Fitting an antibody to an acidic surface on a DUF2442 protein

How does a binder grip a surface where carboxylates lie beside large hydrophobic side chains? Nonpolar groups favor burial, but a buried charge needs a polar partner to replace the water it loses. The strands and loops of this site, on a DUF2442 domain-containing protein from Alphaproteobacteria, pose both demands at once.

Target sequence: MQAYRIESVHAISGTLTLVVKWRDGVEDVVDMTPVIQRSAPLRHLENHDLFSEVEVIDWGCAVGWRGDLGYGADTLHEQIRQQNMKAAG

Starting antibody Fv: VH: QVQLVQSGAEVKKPGSSVKVSCKASGGIFSRYVISWVRQAPGQGLEWMGGIIIIYGATNYAQKFQGRVTITADESTSTAYMELSSLRSEDTAVYYCARSESPRRPFEFWGQGTLVTVSS VL: DIVMTQSPDSLAVSLGERATINCKSSQSVLHKLSQKNYLAWYQQKPGQPPKLLIYWGSTRASGVPDRFSGSGSGTDFTLTISSLQAEDVAVYYCQQSFSDPATFGQGTKVEIK

Predicted complex (target, then binder):
């Protein structure tokens, strides 16, 4: 039942990449381009100004862009793990 | 039809703890946030904390950090609030309230539980 | 913490007349990207829990009579009861959910004059 929790998040300027700081102090980088391109609800986030307005929501359990548009912390964590595994391999 | 039913009134001594239950019906329990809000006699409303049920994730107002514990049991659709190290100023009616997310309004409220702390 | 301040603390209004309650927040509660004010109003009658009336500053909750309306944006908000009825005697609270912790105004008691 315990979810991963995000302390802070920001976008790397001019990219679709997030820097995620977890409440345990670990920082990760995740490329959101594949998710944004494959998901119709998220497609408009290809606009870098809009993407850069990302915020932590749900007491650290998600990130969001407009209050109602969210992406879960556990999903981000798994995506980061998968991306890190590919880079190592 | 949504209903939040709380446990009965309690009389406690200073230094003790109280645990109040809030049984929810209507809707899918795990989809919601249960918050606890108290109201001292003749006074206003004060948010104490809440739990996002599906995540088991809690958040507490700083004033209560270290004294309050909020939990939920999905199998019984029941949330709990425990307040420790009770003082006379903790005398209040304690409400549970349901919202769809932390930033959404408290659309449904329990009937309230009077906790009286007296020496 | 965002401090919510209501005025007046109490008011007496004749049946059928307009009641106006003000709420000021110490910081803006407008979410600029969505253009929603995270501001709600609740009604509380003696011995009862609060009941949601208005959310997002001006949206009436289900089942709430249309004599209740909310207005304002940013830091200044108003609850209006256009024609006071006997069943409207209660304490009214504003509440912000923009920033943690959620906070309430001190309440405004409305009575029949």
């Amino acid at each position: 039942m315990q979810a991963y929790r995000i302390e802070s998040v920001h976008a790397i300027s001019g990219t679709l990449t997030l820097v995620v700081k977890w409440r345990d102090g670990v920082e990760d980088v995740v490329d959101m381009t594949p998710v944004i391109q494959r998901s119709a609800p998220l497609r408009h986030l290809e606009n870098h100004d809009l993407f850069s307005e990302v915020e932590v929501i749900d007491w650290g359990c998600a990130v969001g862009w407009r209050g109602d548009l969210g992406y879960g912390a556990d999903t981000l964590h798994e995506q980061i793990r998968q991306q890190n595994m590919k880079a190592a391999g | 039809q949504v209903q939040l039913v709380q446990s009965g009134a309690e009389v406690k001594k200073p230094g003790s703890s109280v645990k109040v239950s809030c049984k929810a019906s209507g809707g899918i329990f795990s989809r919601y946030v249960i918050s606890w809000v108290r109201q001292a006699p003749g006074q206003g409303l004060e948010w104490m904390g809440g739990i996002i049920i599906i995540y088991g994730a809690t958040n507490y107002a700083q004033k209560f950090q270290g004294r309050v514990t909020i939990t939920a049991d999905e199998s019984t659709s029941t949330a709990y609030m425990e307040l420790s190290s009770l003082r006379s100023e903790d005398t209040a009616v304690y409400y549970c309230a349901r919202s769809e997310s932390p930033r959404r309004p408290f659309e449904f409220w329990g009937q309230g539980t009077l906790v009286t702390v007296s020496s | 913490d965002i401090v919510m301040t209501q005025s007046p603390d109490s008011l007496a209004v004749s049946l059928g007349e307009r009641a106006t309650i003000n709420c000021k927040s110490s910081q803006s509660v407008l979410h600029k990207l969505s253009q929603k004010n995270y501001l709600a109003w609740y009604q509380q009658k003696p011995g009862q829990p609060p009941k949601l009336l208005i959310y997002w500053g001006s949206t009436r909750a289900s089942g709430v009579p249309d004599r209740f309306s909310g207005s304002g944006s940013g830091t200044d908000f108003t609850l209006t009861i256009s024609s006071l009825q006997a069943e409207d005697v209660a304490v009214y609270y504003c509440q912000q959910s923009f920033s943690d912790p959620a906070t309430f105004g001190q309440g405004t008691k409305v009575e029949i004059k």

Binder residues are marked HC for the heavy chain or LC for the light chain, and numbering is sequential along each chain. All structures and outcomes are computed predictions, unconfirmed by experiment. Each variant is built on the best design so far, called the reference.

The first variant swaps HC alanine 57 to isoleucine and HC asparagine 59 to threonine, both in CDR-H2. The alanine grazes target Arg5, Trp59 and Cys61, and the asparagine rests against target Trp59. The predicted change in binding is a large decrease. No reliable bound arrangement emerges to explain it, and both swaps are dropped.

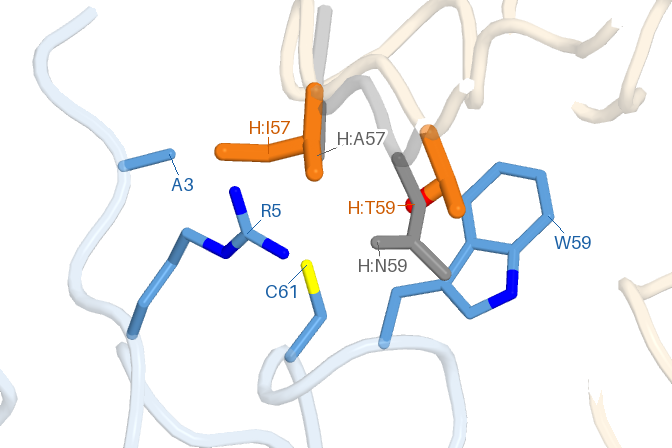
HC alanine 57 to isoleucine and asparagine 59 to threonine, with old side chains gray, new ones orange, and target Arg5, Trp59 and Cys61 blue. Dashes in these pictures mark polar contacts in a single prediction; only those that persist from model to model count as bonds in the text.

The next variant swaps HC alanine 57 to valine, HC serine 101 to threonine, HC arginine 103 to lysine and LC histidine 31 to tyrosine. The serine brushes target Asp58, while target Glu55 takes a salt bridge from the arginine and a hydrogen bond from the histidine. Predicted affinity decreases, so the reference stands. The valine and tyrosine add packing, but the lysine loses the salt bridge, which may outweigh those gains here.

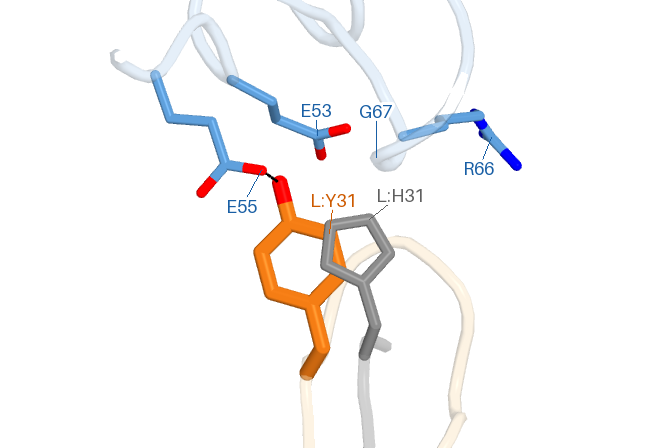
LC histidine 31 to tyrosine, near target Glu55, Arg66 and Gly67.

In CDR-L3, LC proline 101, which has no stable target contact, is swapped to histidine. In this variant, the modelled bond with the target is stronger, and it becomes the reference. The histidine makes no stable contact either, but neighboring LC Asp100 now packs against target Trp59 as HC Trp47 lets go, and HC Ala57 meets target Gln2. Removing the proline's backbone constraint may let the loop settle differently.

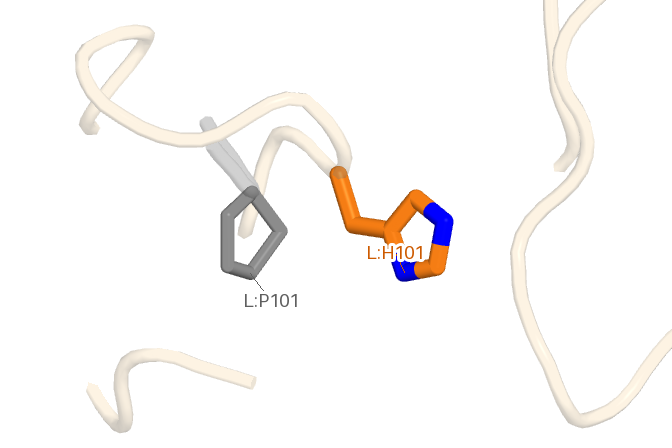
LC proline 101 to histidine, with no target residue close enough to draw.

Two swaps follow in CDR-L1: LC histidine 31 to tryptophan and LC lysine 32 to arginine. The histidine packs against target Glu55 and hydrogen bonds to it; the lysine has no lasting partner. The computed change in binding is a decrease, and the pair is set aside. Tryptophan preserves both contacts and arginine adds none, so local chemistry explains little, although HC Ala57 slips off target Gln2.

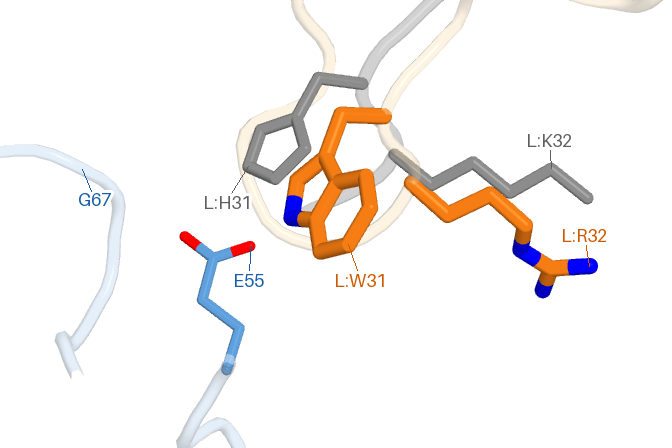
LC histidine 31 to tryptophan and lysine 32 to arginine, near target Glu55 and Gly67.

Another variant swaps HC tyrosine 55 to tryptophan and LC leucine 33 to asparagine. The tyrosine lies against target Gln2, Asp58 and Cys61, sharing a backbone hydrogen bond with the glutamine, and the leucine touches target Glu53. Predicted affinity is maintained, and the reference stays. The tryptophan hydrogen bonds to target Asp58 and the asparagine to the backbone of target Glu53, but such bonds may only repay the cost of displacing water.

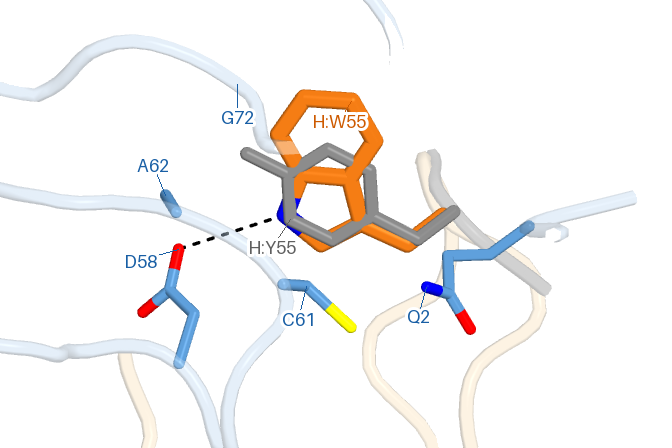
HC tyrosine 55 to tryptophan, near target Gln2, Asp58, Cys61 and Gly72.

LC lysine 32, still without a partner, is now swapped to arginine alone. The modelled bond is about as strong as in the reference, which is retained. The arginine finds no stable contact, and HC Tyr55 loses its hold on target Gln2. This result suggests that LC Trp31 contributes to the earlier pair's decline.

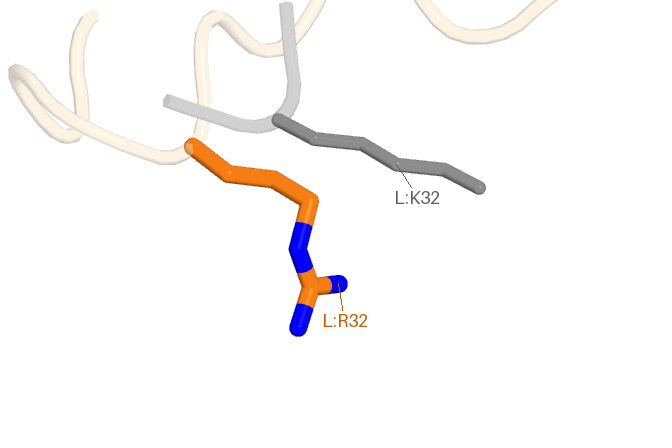
LC lysine 32 to arginine, with no target residue close enough to draw.

The next variant swaps HC isoleucine 54 to arginine, LC histidine 31 to tryptophan, LC tyrosine 38 to leucine and LC glycine 57 to alanine. Only the histidine steadily touches the target, at Glu55. The predicted change in binding is an increase, and all four swaps carry forward. HC Arg54 forms a salt bridge with target Asp58, while LC Trp31 keeps the hydrogen bond to target Glu55 and leans on target Ile57. LC Leu33 gains target Trp65, and HC Arg103 loses its salt bridge. The new charge pair and nonpolar packing plausibly help, though no single swap can be credited.

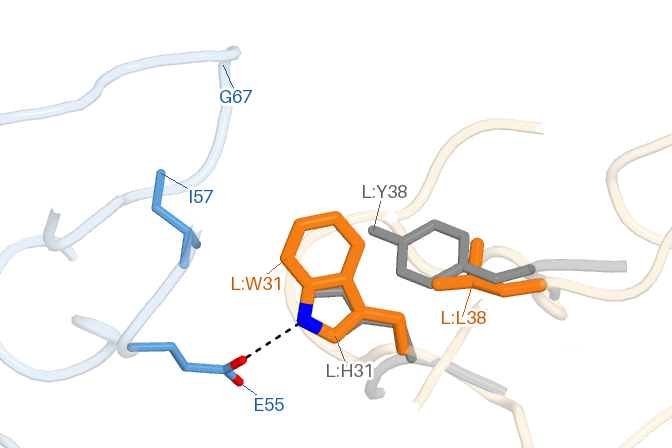
LC histidine 31 to tryptophan and tyrosine 38 to leucine, near target Glu55, Ile57 and Gly67.

In this reference LC lysine 32 grazes target Glu55, and it is again swapped to arginine. Computed affinity is maintained, so the lysine remains. The arginine makes a salt bridge with target Glu55 and a hydrogen bond to the backbone of target Glu53, yet these contacts bring no clear net benefit.

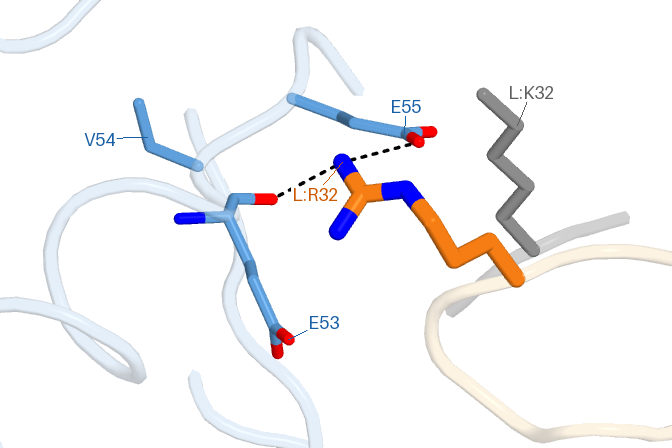
LC lysine 32 to arginine, near target Glu53, Val54 and Glu55.

Four CDR-H2 swaps come together: HC isoleucine 51 to leucine, tyrosine 55 to aspartate, glycine 56 to alanine and asparagine 59 to leucine. The tyrosine covers target Gln2, Asp58 and Cys61, the asparagine meets target Trp59, and the others make only glancing contact. The modelled bond is far weaker, and the variant is discarded. It has no dependable pose, but replacing a ring with a carboxylate beside target Asp58 could trade packing for repulsion.

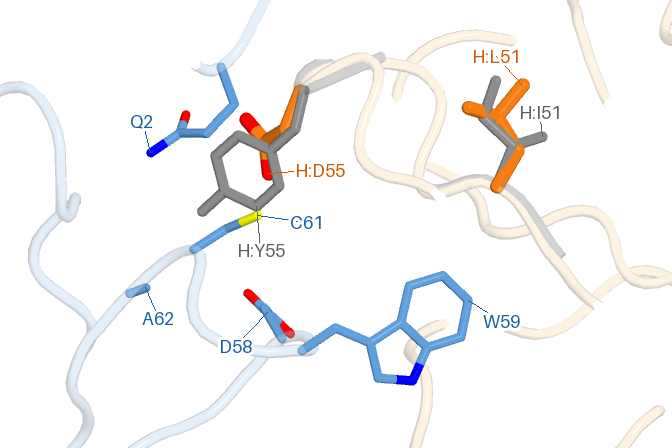
HC tyrosine 55 to aspartate and isoleucine 51 to leucine, laid onto the earlier design's pose near target Gln2, Asp58, Trp59 and Cys61.

Next, HC arginine 103 to lysine is paired with LC lysine 32 to arginine. HC Arg103 now only skims target Glu55, Val56 and Ile57, and LC Lys32 grazes the same glutamate. The expected change in binding is an increase, and both swaps join the reference. LC Arg32 again engages target Glu53 and Glu55, while HC Lys103 has no stable contact. Since the LC swap alone is neutral, the HC swap appears to make the difference, perhaps by easing competition between two arginines for one carboxylate. Unlike before, it has no salt bridge to sacrifice.

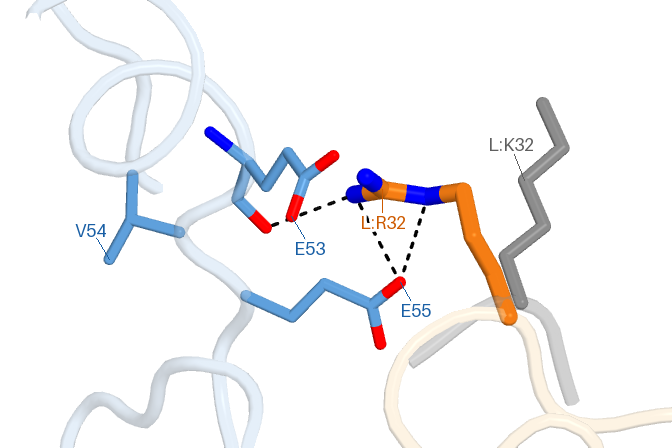
LC lysine 32 to arginine, beside target Glu53, Val54 and Glu55.

The following variant swaps HC glycine 50 to alanine, HC alanine 57 to valine, HC serine 101 to alanine and LC aspartate 100 to asparagine. The three HC residues touch the target only lightly, whereas the aspartate holds target Trp59 through packing and a backbone hydrogen bond. Predicted affinity falls sharply, and nothing is kept. That hydrogen bond disappears, along with the HC Arg54 salt bridge and the backbone bond from HC Thr58 to target Arg5. HC Ala50 and Val57 add packing, but their bulk may push the partners out of register.

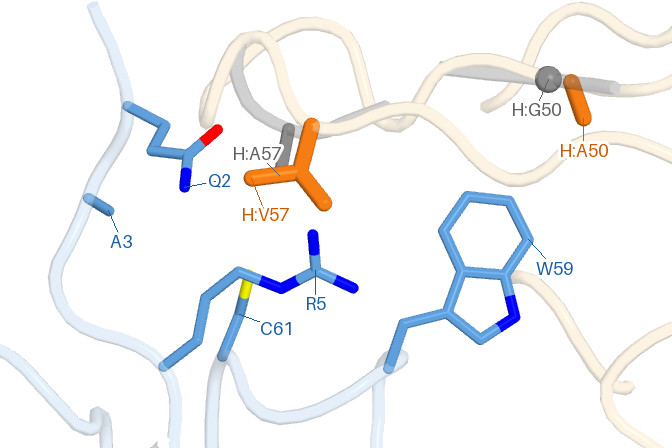
HC alanine 57 to valine and glycine 50 to alanine, near target Arg5, Trp59 and Cys61.

LC tryptophan 31, which spans target Glu55 and Ile57, is then swapped to asparagine. The modelled bond is weaker than in the reference, so tryptophan stays. Asparagine scarcely reaches the glutamate, and LC Leu33 loses target Glu53. The small amide seems too short to replace an indole that supplies both a hydrogen bond and a nonpolar face.

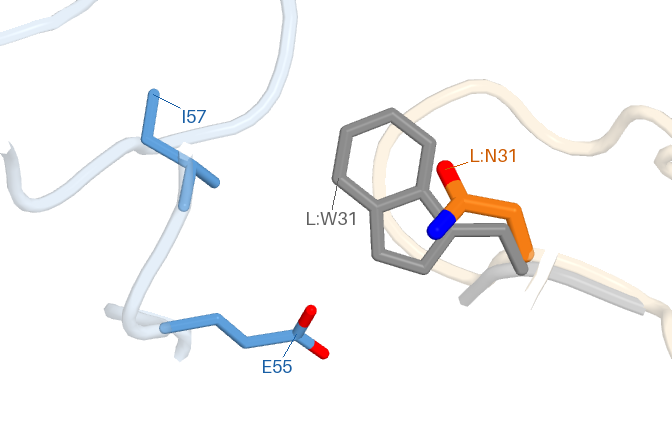
LC tryptophan 31 to asparagine, near target Glu55 and Ile57.

Another variant combines HC proline 102 to arginine with LC tryptophan 31 to tyrosine. The proline, in CDR-H3, sits against target Asp58 and Trp59, and the tryptophan against target Glu55 and Ile57. The computed change in binding is a large decrease, and neither swap survives. The arginine retains only target Trp59, while the tyrosine merely brushes its two partners. Loosening two patches at once probably accounts for the loss.

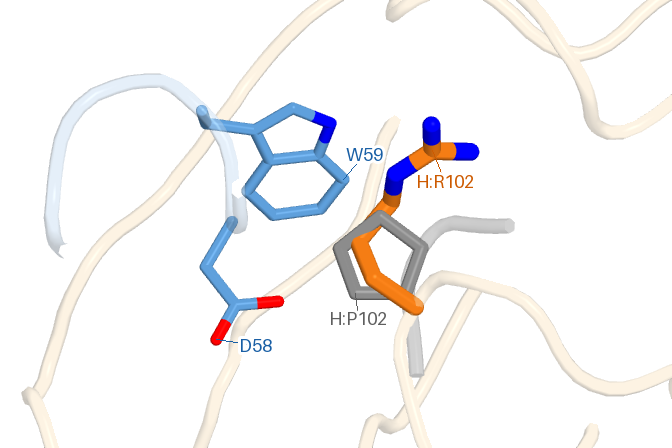
HC proline 102 to arginine, near target Asp58 and Trp59.

Aromatic rings enter next, with HC isoleucine 52 to tyrosine, and HC alanine 57, HC threonine 58 and LC leucine 33 each to tryptophan. The isoleucine contacts target Asp58 and Trp59, the alanine skims the surface, the threonine bonds to target Arg5, and the leucine meets target Glu53, Glu55 and Trp65. Predicted affinity decreases greatly, leaving the reference in place. Despite new contacts, HC Tyr52 misses target Trp59, and HC Arg54 and Tyr55 both lose target Asp58. The rings likely crowd out existing interactions.

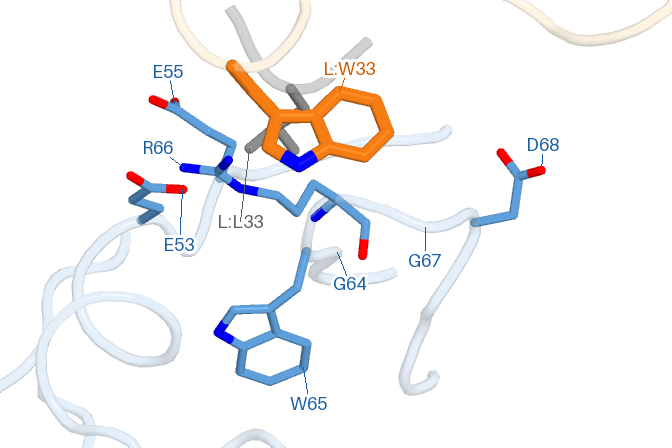
LC leucine 33 to tryptophan, near target Glu53, Glu55, Trp65 and Arg66.

HC threonine 58, whose backbone hydrogen bonds to target Arg5, is swapped to aspartate. The modelled bond with the target is about as strong as before, and threonine is retained. Aspartate keeps the hydrogen bond and adds a salt bridge to the same arginine, an attraction perhaps offset by the cost of desolvating the charges.

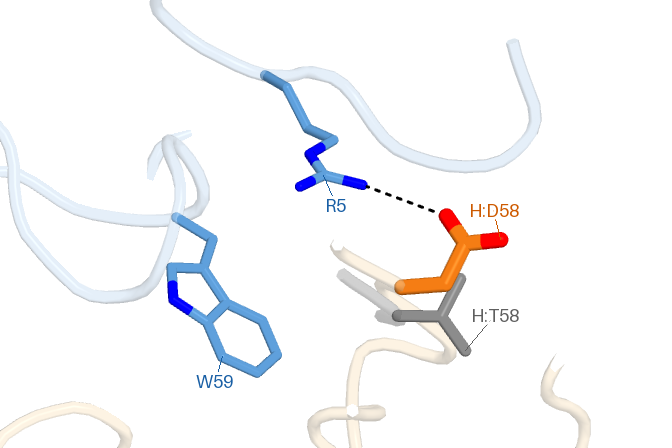
HC threonine 58 to aspartate, near target Arg5 and Trp59.

The next pair is HC asparagine 59 to valine and LC leucine 33 to threonine. The asparagine rests on target Trp59, and the leucine on target Glu53, Glu55 and Trp65. The predicted change in binding is a decrease, and both are dropped. Valine preserves its contact, but threonine gives up target Glu53 and Trp65 and hydrogen bonds to target Glu55, whose salt bridge with LC Arg32 disappears. The hydroxyl may be competing with a better partner.

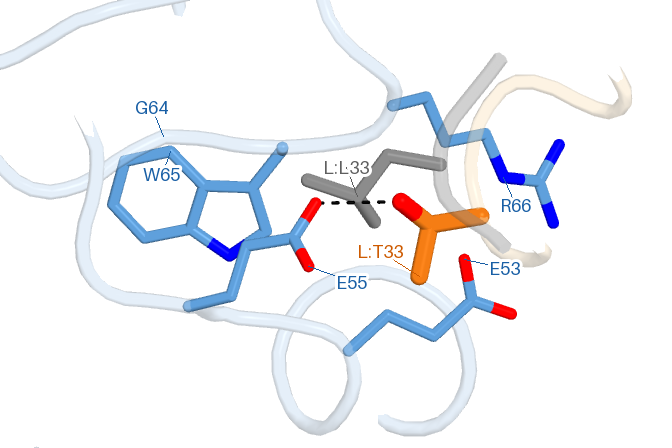
LC leucine 33 to threonine, near target Glu53, Glu55 and Trp65.

A further variant swaps HC glycine 50 to phenylalanine, HC tyrosine 55 to valine, LC tryptophan 31 to isoleucine and LC arginine 32 to histidine. The glycine grazes target Trp59, the tyrosine covers target Gln2, Asp58 and Cys61, and both LC residues engage target Glu55. Computed affinity drops steeply, and the reference holds. No trustworthy pose is available, but removing three contacting side chains while enlarging the glycine offers several possible causes.

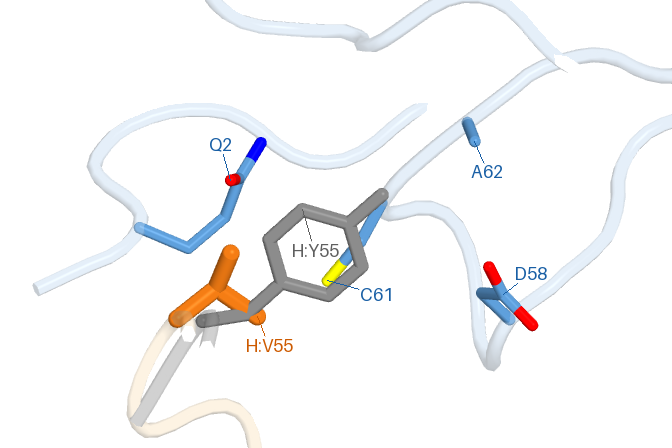
HC tyrosine 55 to valine, laid onto the earlier design's pose near target Gln2, Asp58 and Cys61.

HC glycine 50, at the edge of target Trp59, is swapped on its own to asparagine. The modelled bond is far weaker, so glycine stays. The asparagine itself hardly touches the target, and although polar contacts appear elsewhere, HC Asn59 loses target Trp59, HC Ile52 loses target Asp58 and LC Leu33 loses target Glu53. A side chain here probably disturbs its neighbors, which also fits the variants bearing alanine or phenylalanine.

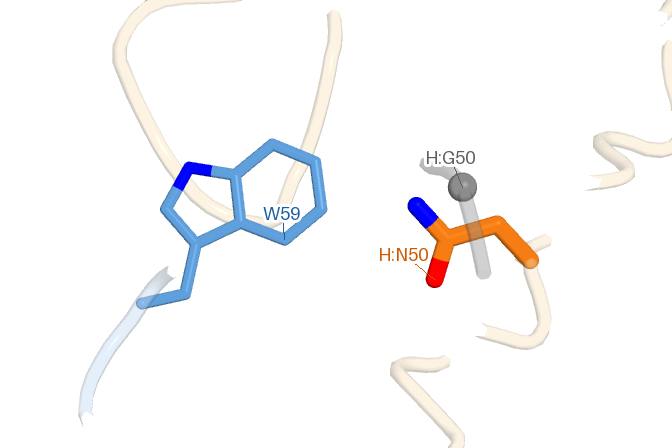
HC glycine 50 to asparagine, near target Trp59.

The best design overall carries HC Arg54 and Lys103 with LC Trp31, Arg32, Leu38, Ala57 and His101, and is predicted to bind far better than the start.

Final design: VH: QVQLVQSGAEVKKPGSSVKVSCKASGGIFSRYVISWVRQAPGQGLEWMGGIIIRYGATNYAQKFQGRVTITADESTSTAYMELSSLRSEDTAVYYCARSESPKRPFEFWGQGTLVTVSS VL: DIVMTQSPDSLAVSLGERATINCKSSQSVLWRLSQKNLLAWYQQKPGQPPKLLIYWASTRASGVPDRFSGSGSGTDFTLTISSLQAEDVAVYYCQQSFSDHATFGQGTKVEIK

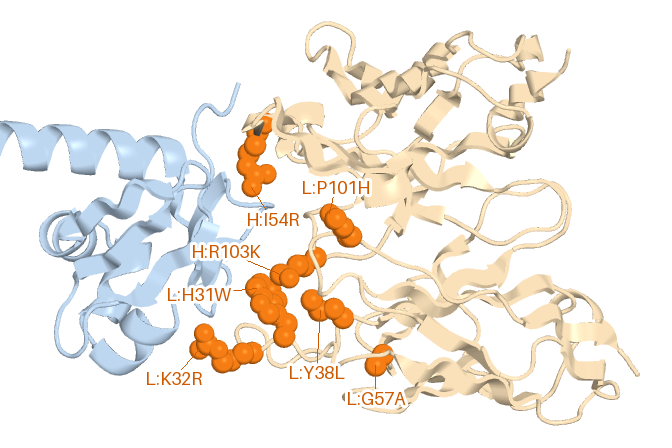
The whole final complex, with the target pale blue, the binder pale orange and side chains that differ from the start as orange spheres.

The predictions favor a binder that pairs the target's carboxylates while preserving close packing around them. Target Asp58 and Trp59 suit compact HC Ile52, Asn59 and Pro102, a positive charge at HC 54, an aromatic ring at HC 55 and the backbone hydrogen bond of LC Asp100. HC 58 holds target Arg5 through its backbone and accepts threonine or aspartate. Along target Glu53, Glu55, Ile57 and Trp65, the favored set is LC Trp31, Arg32 and Leu33, though context matters: the tryptophan is favored only with its accompanying swaps, and the arginine only with HC Lys103. Histidine is preferred to proline at LC 101, apparently indirectly. The predictions discourage a side chain at HC 50, several bulky additions to CDR-H2 at once, and new polar contacts bought at the expense of established ones.